Mutating a nanobody against the chemotaxis protein CheW

The target is CheW from Campylobacterota, an adaptor protein of bacterial chemotaxis, and the sequence used may cover only one domain of it. All structures and effects on binding described here come from computation, not experiment.

Target sequence: MENNRDKAVSSSKITEFMTFELGAMKYAIELPKIKEILTYPDNITTLPNTSKWVKGLINSRGEVVPILDIRIKFNTGPAVYDENTSIITVITEDKRMIGIVVDLVDDVQKLDTSMLAQVAEMGSAIPPKYLKGYVRLDNNQMLVIMDIERVVDKEELQD

Starting nanobody sequence: DVQLVESGGGLVQAGGSLRLSCAASGFSFRYYAMYWGRQAPGKGREWVSGIDPEGTDTAYASSVKGRFTISRDNAKNTLYLQMNNLKPEDTALYYCVKDSRPLSYNPGRISANDYWGQGTQVTVSS

A model of the two together, with the target as the first chain:
């Protein structure tokens, strides 16, 4: 009885994930952490004296949202800004609204989180400490589950 | 594969009504904003109406506001356009349009990445 509850890593259900691409790999973030998806804008208010992956700020309907290009942070591939380039706006547990830039957003996937496998050596450019694991989809595609809270932790923004 | 299949077009007298339907498949319909677009003979594509993923925020081009009503049924993966008090200038090929991004809503504009169906012809005679 107790082992079944612990086995699910406190998640015992199908959970929905937003899927997206960075370089040649597919990633996902839990849907409840996502507020909206935006097109990458033509203009961003830049910030002085910040890391290169901190692109600046945008105003989204009265909300000031910092924009972080995680492709630059993790060197997943060229940071090309085109029609597919998207901002995934997340709300962190400490209530920060943060936009992350990705190559493109795919669709929502329903996943059984009990099938999450450990991420030790996946060939992903993103270090394992920023990942929750991976799931193999029915079509044999691998989907890497990102730990967005770790990626955008306050310490990551400080250098 | 994304598919959008429009229906419900036809020939109608000015002042009449039509209801367009769009059957959607190949994507998680309920997470996408949807639009209606149209193209009159010899003219470019025009955005007509939009609805957010949950169906609570709707928008209309000024030329159709008050006459057209967009709606969606997420359980049936279907988008609708009720068109009332039709005018000859409403004559066009009407397209169902899917926003390129889930959880995104961009009313009032045409995006190159949005997916357009094949269209259904509406002809309004005087």
């Amino acid at each position: 009885m107790e082992n079944n509850r612990d086995k699910a890593v406190s998640s015992s259900k199908i959970t929905e994930f937003m899927t997206f691409e960075l370089g040649a790999m597919k990633y996902a973030i839990e849907l409840p952490k996502i507020k909206e998806i935006l097109t990458y804008p033509d203009n961003i208010t830049t910030l002085p004296n910040t890391s290169k992956w901190v692109k600046g700020l945008i105003n989204s309907r009265g909300e000031v949202v910092p924009i972080l290009d995680i492709r630059i942070k993790f060197n997943t591939g060229p940071a090309v800004y085109d029609e597919n380039t998207s901002i995934i706006t997340v709300i962190t547990e400490d209530k920060r609204m943060i936009g992350i830039v990705v190559d493109l957003v795919d669709d929502v996937q329903k996943l059984d989180t009990s099938m999450l496998a450990q991420v030790a050596e996946m060939g992903s450019a993103i270090p394992p400490k920023y990942l929750k694991g991976y799931v193999r989809l029915d079509n044999n595609q691998m989907l890497v589950i990102m730990d967005i809270e770790r990626v955008v932790d306050k310490e990551e923004l400080q250098d | 594969d994304v598919q959008l299949v429009e229906s419900g077009g036809g020939l109608v007298q000015a002042g009449g009504s039509l209801r367009l339907s769009c059957a959607a498949s190949g994507f998680s319909f309920r997470y996408y904003a949807m639009y209606w677009g149209r193209q009159a003979p010899g003219k470019g594509r025009e955005w007509v109406s939009g609805i957010d993923p949950e169906g609570t925020d709707t928008a209309y081009a000024s030329s159709v506001k008050g006459r057209f009503t967009i709606s969606r049924d997420n359980a049936k993966n279907t988008l609708y356009l009720q068109m009332n008090n039709l005018k000859p200038e409403d004559t066009a090929l009407y397209y169902c349009v899917k926003d390129s991004r889930p959880l995104s809503y961009n009313p009032g504009r045409i995006s190159a990445n949005d997916y357009w169906g094949q269209g259904t012809q509406v002809t309004v005679s005087s």

Residues are numbered sequentially along each chain, not by an antibody scheme. The starting nanobody meets CheW with two loops. In CDR1, S28 and Y32 hydrogen-bond to the target's D107, and Y32 also reaches the backbone of D106. The binder's R30 forms a salt bridge with the target's E16, while Y31 hydrogen-bonds to E16 and rests against it and the target's L31 and V108.

In CDR3, R101 lies along the target's I37 and T39, hydrogen-bonding to T39, S86 and the backbone of the E83–T85 loop. The binder's P102 sits against the target's M18 and V105, and L103 against M18 and I34. L103 and S104 hydrogen-bond to the backbone of the target's I37, and N113 to that of E83. This design is the first running best, and each mutant is made from, and compared with, the running best of the moment.

Mutant 1. L103->N is predicted to diminish binding sharply. The leucine lay against the target's M18 and I34, with its backbone bonded to I37, whereas the mutant cannot be placed on the target with confidence. Asparagine is similar in size but polar, and probably suits this greasy patch poorly.

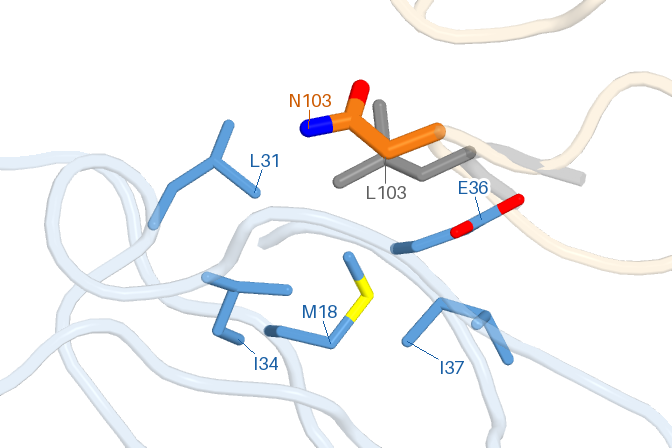
L103->N near the target's M18, I34 and I37, with the old side chain in gray, the new one in orange and target residues in blue. Dashes in these pictures mark polar contacts in a single prediction; the text follows the consensus of the predictions, so the two can differ.

Mutant 2. L103->F comes out far behind in the prediction, again without a reliable pose. Phenylalanine keeps the site hydrophobic, so that property alone is not enough. Its large, rigid ring may not fit the space that leucine fills beside the target's M18 and I34.

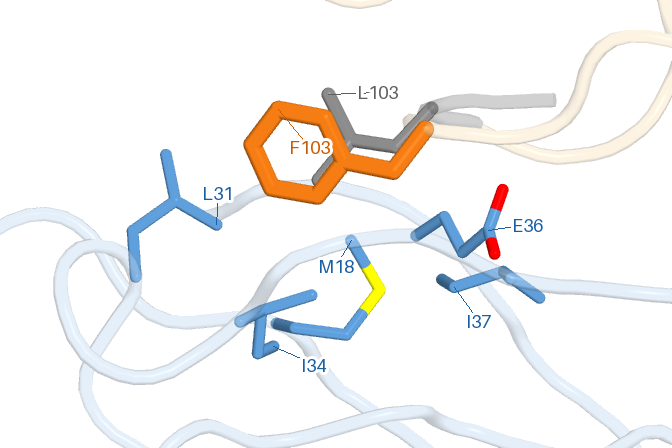
L103->F among the target's M18, L31, I34, E36 and I37.

Mutant 3. With Y31->T + R101->D + L103->I, predicted binding falls steeply. No dependable pose remains, and the blame cannot be divided. Threonine is much shorter than the ring that covered the target's L31 and V108, isoleucine reshapes the contact with M18, and aspartate cannot replace arginine as a donor to backbone carbonyls in the E83–T85 loop.

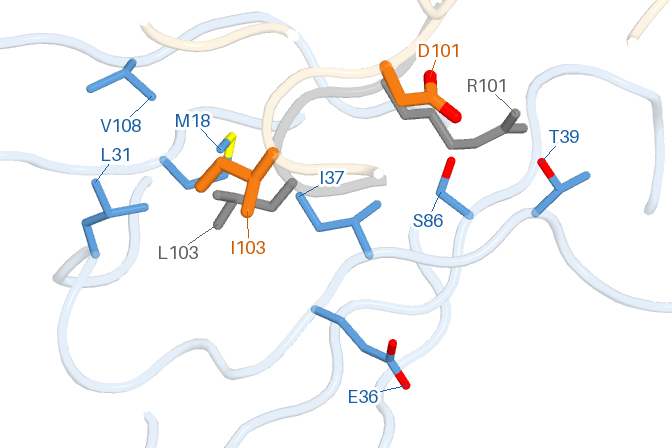
L103->I and R101->D, with the target's M18, I37, T39 and S86.

Mutant 4. D52->T + D99->N is predicted to boost binding. Neither position, in CDR2 and CDR3 respectively, touches the target consistently before or after, although the binder's P102 gains contact with the target's I37. Losing negative charge might help against an acidic site, or the loops may settle differently, but the contacts do not explain the gain. Both mutations enter the running best.

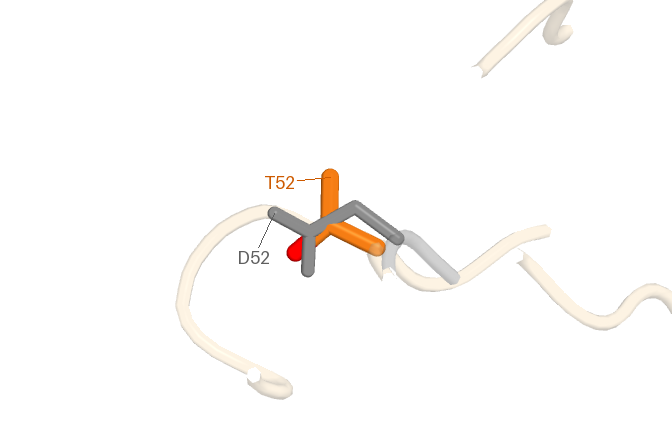
D52->T, with no target residue close enough to be drawn.

Mutant 5. Y31->M + R101->H + Y105->L diminishes predicted binding greatly and leaves the placement uncertain. Methionine lacks the hydroxyl that tyrosine offered the target's E16, and histidine is probably too short for arginine's bonds around T39 and S86. The binder's Y105 only grazed the target's R61, so the other two mutations are likelier causes, though none is isolated.

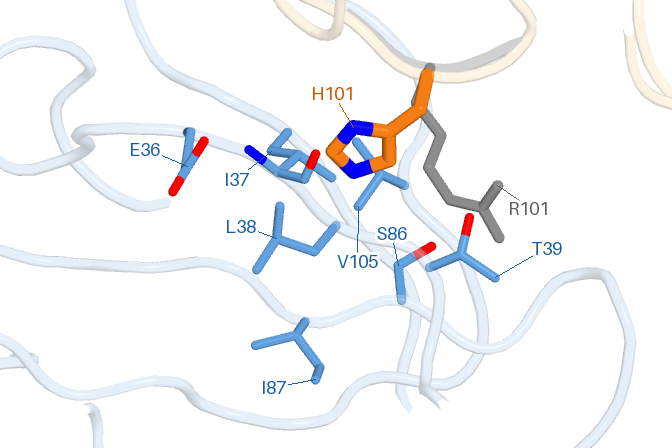
R101->H laid onto the earlier design's pose, near the target's I37, T39 and S86.

Mutant 6. R30->E leaves predicted binding about the same. A salt bridge with the target's E16 gives way to two negative charges near each other, which would ordinarily be unfavorable. The indifference suggests that this bridge contributes little, perhaps because water screens the charges. The running best keeps R30.

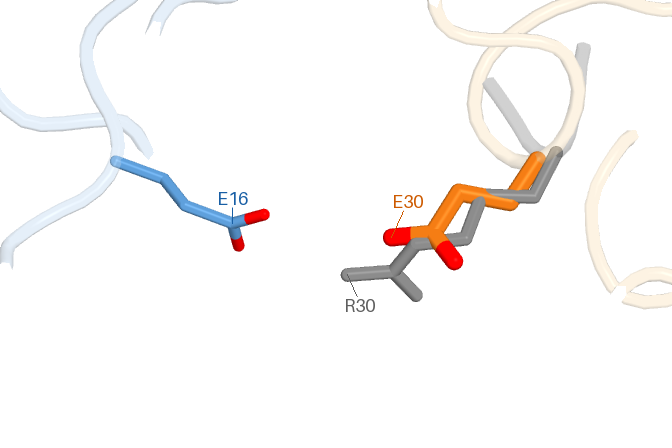
R30->E beside the target's E16.

Mutant 7. Y32->R comes out ahead in the prediction. Tyrosine leaned on the target's D107 and hydrogen-bonded to it. Arginine forms a salt bridge with that residue and retains the bond to the backbone of D106. Charge pairing is the likely benefit, and it comes even though the binder's R30 loses its bridge to E16 and P102 its contact with I37. This mutant becomes the running best.

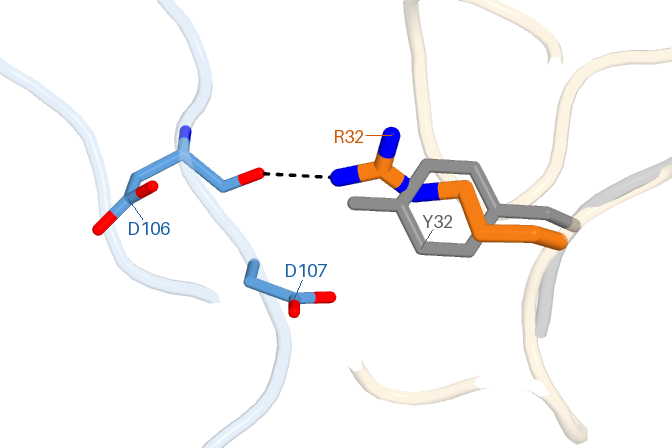
Y32->R beside the target's D106 and D107.

Mutant 8. The prediction puts R30->E + S111->G + A112->P ahead. R30 was by now only brushing the target's E16, and glutamate again brings a negative charge near it. Position 111 makes no lasting contact either way, but P112 settles against the target's E83, which alanine hardly reached. The binder's P102 gains contact with the target's D106 and S104 with I37, while N113 loses its bond to the E83 backbone. Since R30->E made little difference earlier, a reshaped CDR3 is a plausible cause, though unproven. All three mutations are carried forward.

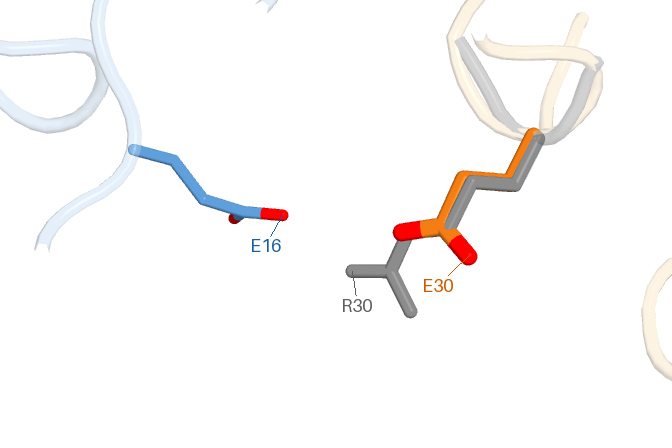
R30->E and the nearby E16 of the target.

Mutant 9. L103->I, now on its own, is predicted to diminish binding. Isoleucine still meets the target's M18 and also touches E36 and I37, but the backbone hydrogen bond to I37 disappears. The binder's S104 no longer nestles against I37, and P102 picks up D107. Branching next to the backbone may disturb the pairing with the target's strand, a loss that extra side-chain contact apparently cannot repay.

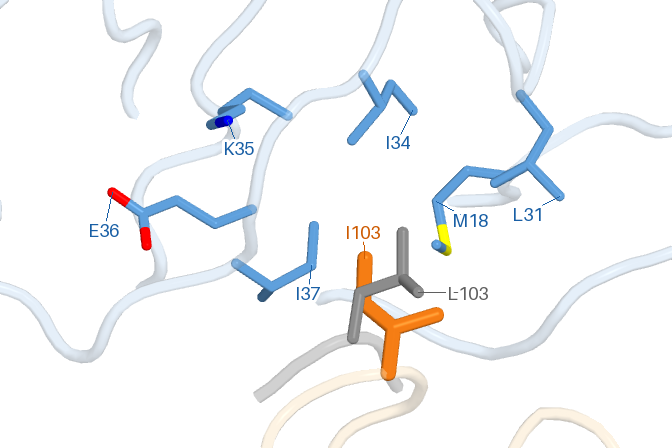
L103->I with the target's M18, I34, E36 and I37.

Mutant 10. E30->D + Y31->V lands far behind in the prediction. Position 30 stays negative near the target's E16. Valine still touches V108 but gives up tyrosine's hydrogen bond to E16 and its contact with E16 and the target's L31. CDR3 shifts too: L103 gains the target's I34, E36 and I37, while P102 loses D106 and S104 loses its snug fit against I37. Given the earlier tolerance at position 30, the missing tyrosine is the likelier cause.

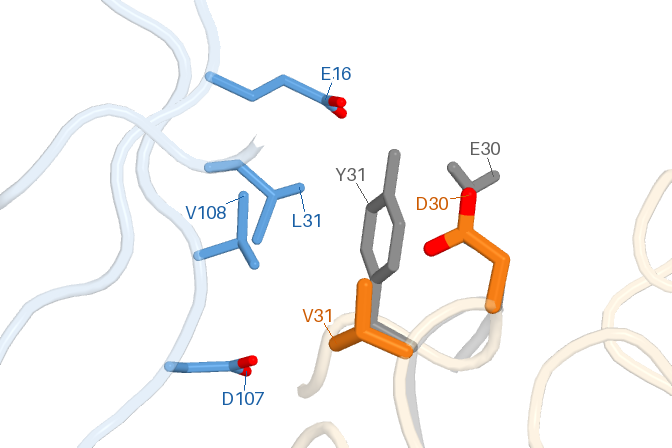
Y31->V and E30->D near the target's E16, L31 and V108.

Mutant 11. A large drop in predicted binding follows Y31->L + R32->D, and no trustworthy pose emerges. Leucine cannot hydrogen-bond to the target's E16 as tyrosine did. Aspartate would face D106 and D107 with their own charge, where arginine had formed a salt bridge with D107. Either change could be responsible.

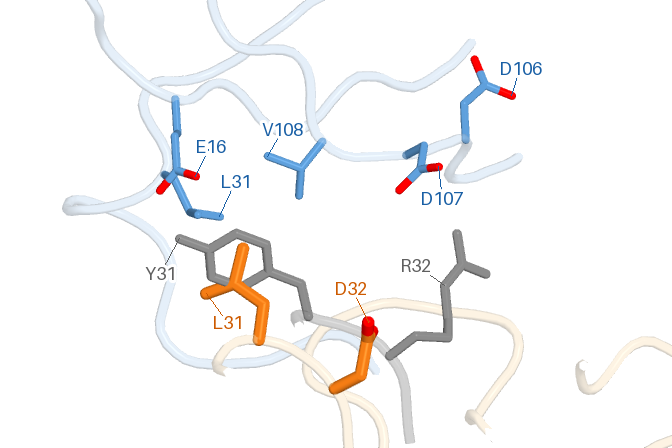
Y31->L and R32->D with the target's E16, L31, D106, D107 and V108.

Mutant 12. R32->N + R101->H + P102->V is predicted to diminish binding severely. The pose is unresolved, so only the old contacts offer clues. Asparagine cannot pair charges with the target's D107, histidine lacks arginine's reach toward S86, and valine removes the proline ring that lay against M18, V105 and D106.

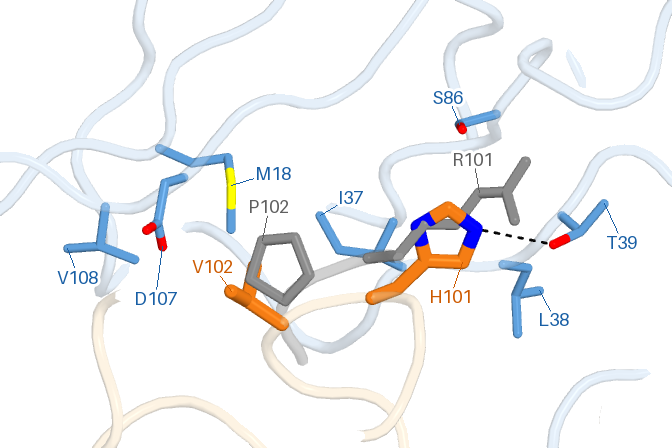
R101->H and P102->V near the target's M18, I37, T39 and S86.

Mutant 13. R101->Y + P102->M also finishes far behind in the prediction, with no convincing placement. Tyrosine is long, but one hydroxyl is unlikely to replace arginine's bonds to the target's T39, S86 and loop backbone. Methionine is hydrophobic enough for M18 and V105, yet lacks the backbone restraint of proline, which may help position the neighboring residues.

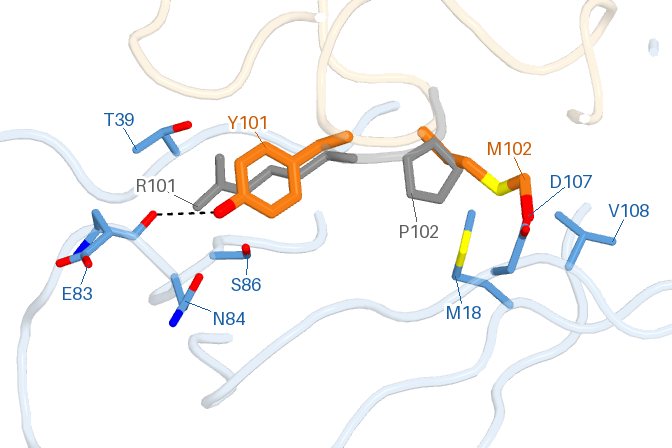
R101->Y and P102->M with the target's M18, T39, E83, N84 and S86.

Mutant 14. For F27->M + R101->S + L103->I, predicted binding is greatly diminished and the pose is in doubt. F27 in CDR1 only skimmed the target's D107. L103->I alone cost less than this, which points to added harm from the other mutations. The main suspect is serine, far too short to span the target's I37, T39 and S86.

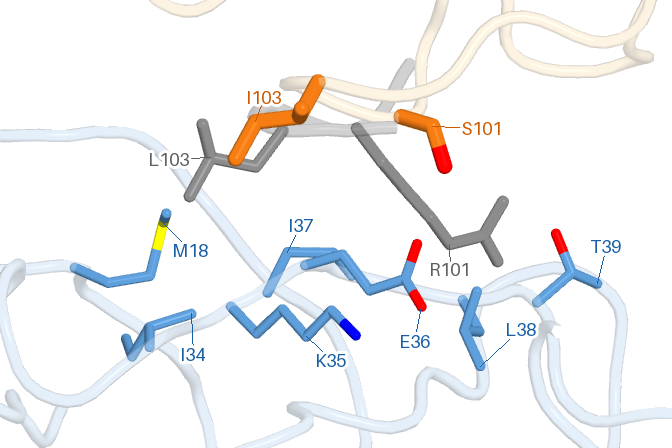
R101->S and L103->I laid onto the earlier design's pose, near the target's M18, I34, I37 and T39.

Mutant 15. S28->R + R32->Y + P102->W trails far behind in the prediction and yields no credible pose. S28 had been bonding to the target's D107 and the backbone of V108. Tyrosine at 32 forfeits the salt bridge but allowed a pose in earlier designs. Crowding is therefore a likelier explanation, from tryptophan against the target's M18 and V105 or from arginine at 28.

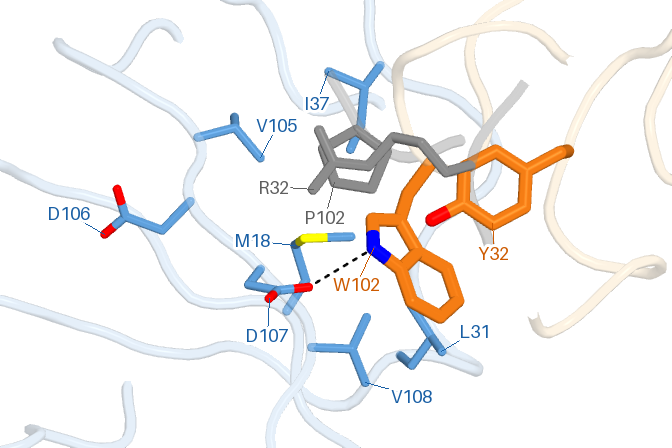
P102->W and R32->Y near the target's M18, V105, D106 and D107.

Mutant 16. R32->Y + N106->D comes out behind in the prediction. Tyrosine touches and hydrogen-bonds to the target's D107, but the salt bridge and the bond to the target's D106 backbone are gone. The binder's position 106 has no persistent contact in either form. In CDR3, L103 gains the target's I34 and E36 and Y105 gains E36, while P102 loses the target's D106 and S104 lets go of I37. The result agrees with mutant 7, although the added aspartate may contribute.

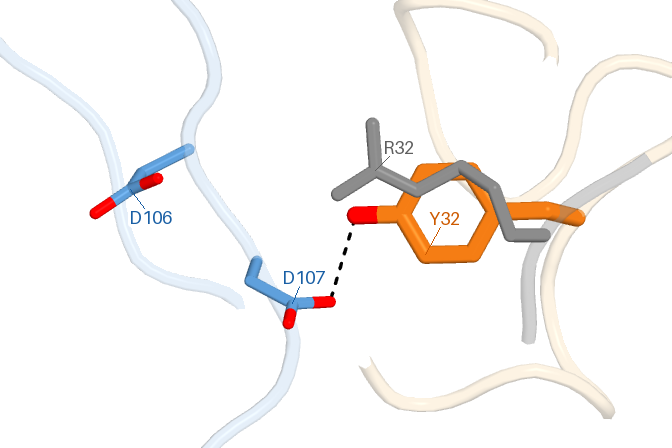
R32->Y next to the target's D106 and D107.

The best design overall is mutant 8, which carries R30->E + Y32->R + D52->T + D99->N + S111->G + A112->P relative to the start. It comes out far ahead of the starting design in the prediction, and its interface is modelled with confidence.

Final nanobody sequence: DVQLVESGGGLVQAGGSLRLSCAASGFSFEYRAMYWGRQAPGKGREWVSGITPEGTDTAYASSVKGRFTISRDNAKNTLYLQMNNLKPEDTALYYCVKNSRPLSYNPGRIGPNDYWGQGTQVTVSS

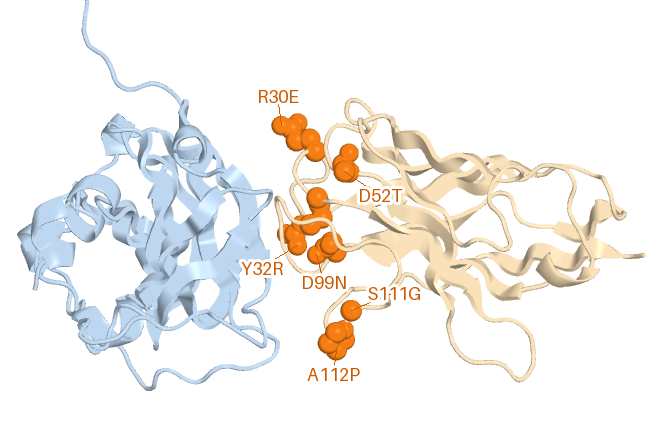
The whole final complex, with the target in pale blue, the binder in pale orange and side chains that differ from the start as orange spheres.

On CheW, the predictions favor a binder that pairs charge with D107, covers the hydrophobic surface around M18 and bonds to the backbone of I37. The clearest evidence is for arginine at binder position 32, facing D107, and leucine at 103, where polar, aromatic and beta-branched replacements all fare worse.

The predictions also favor keeping Y31, with its ring on the target's L31 and V108 and its hydroxyl toward E16, along with a long hydrogen-bond donor in R101 and a compact, rigid P102. Every mutant altering these falls far behind, though none alters them singly. The serines at 28 and 104 add hydrogen bonds to the target's backbone, and proline at 112 against the target's E83 belongs to a favorable combination. Position 30 tolerates either charge.

The changes to avoid, by these predictions, are reshaping L103, shortening Y31 or R101, enlarging P102 and taking away the positive charge opposite the target's D107.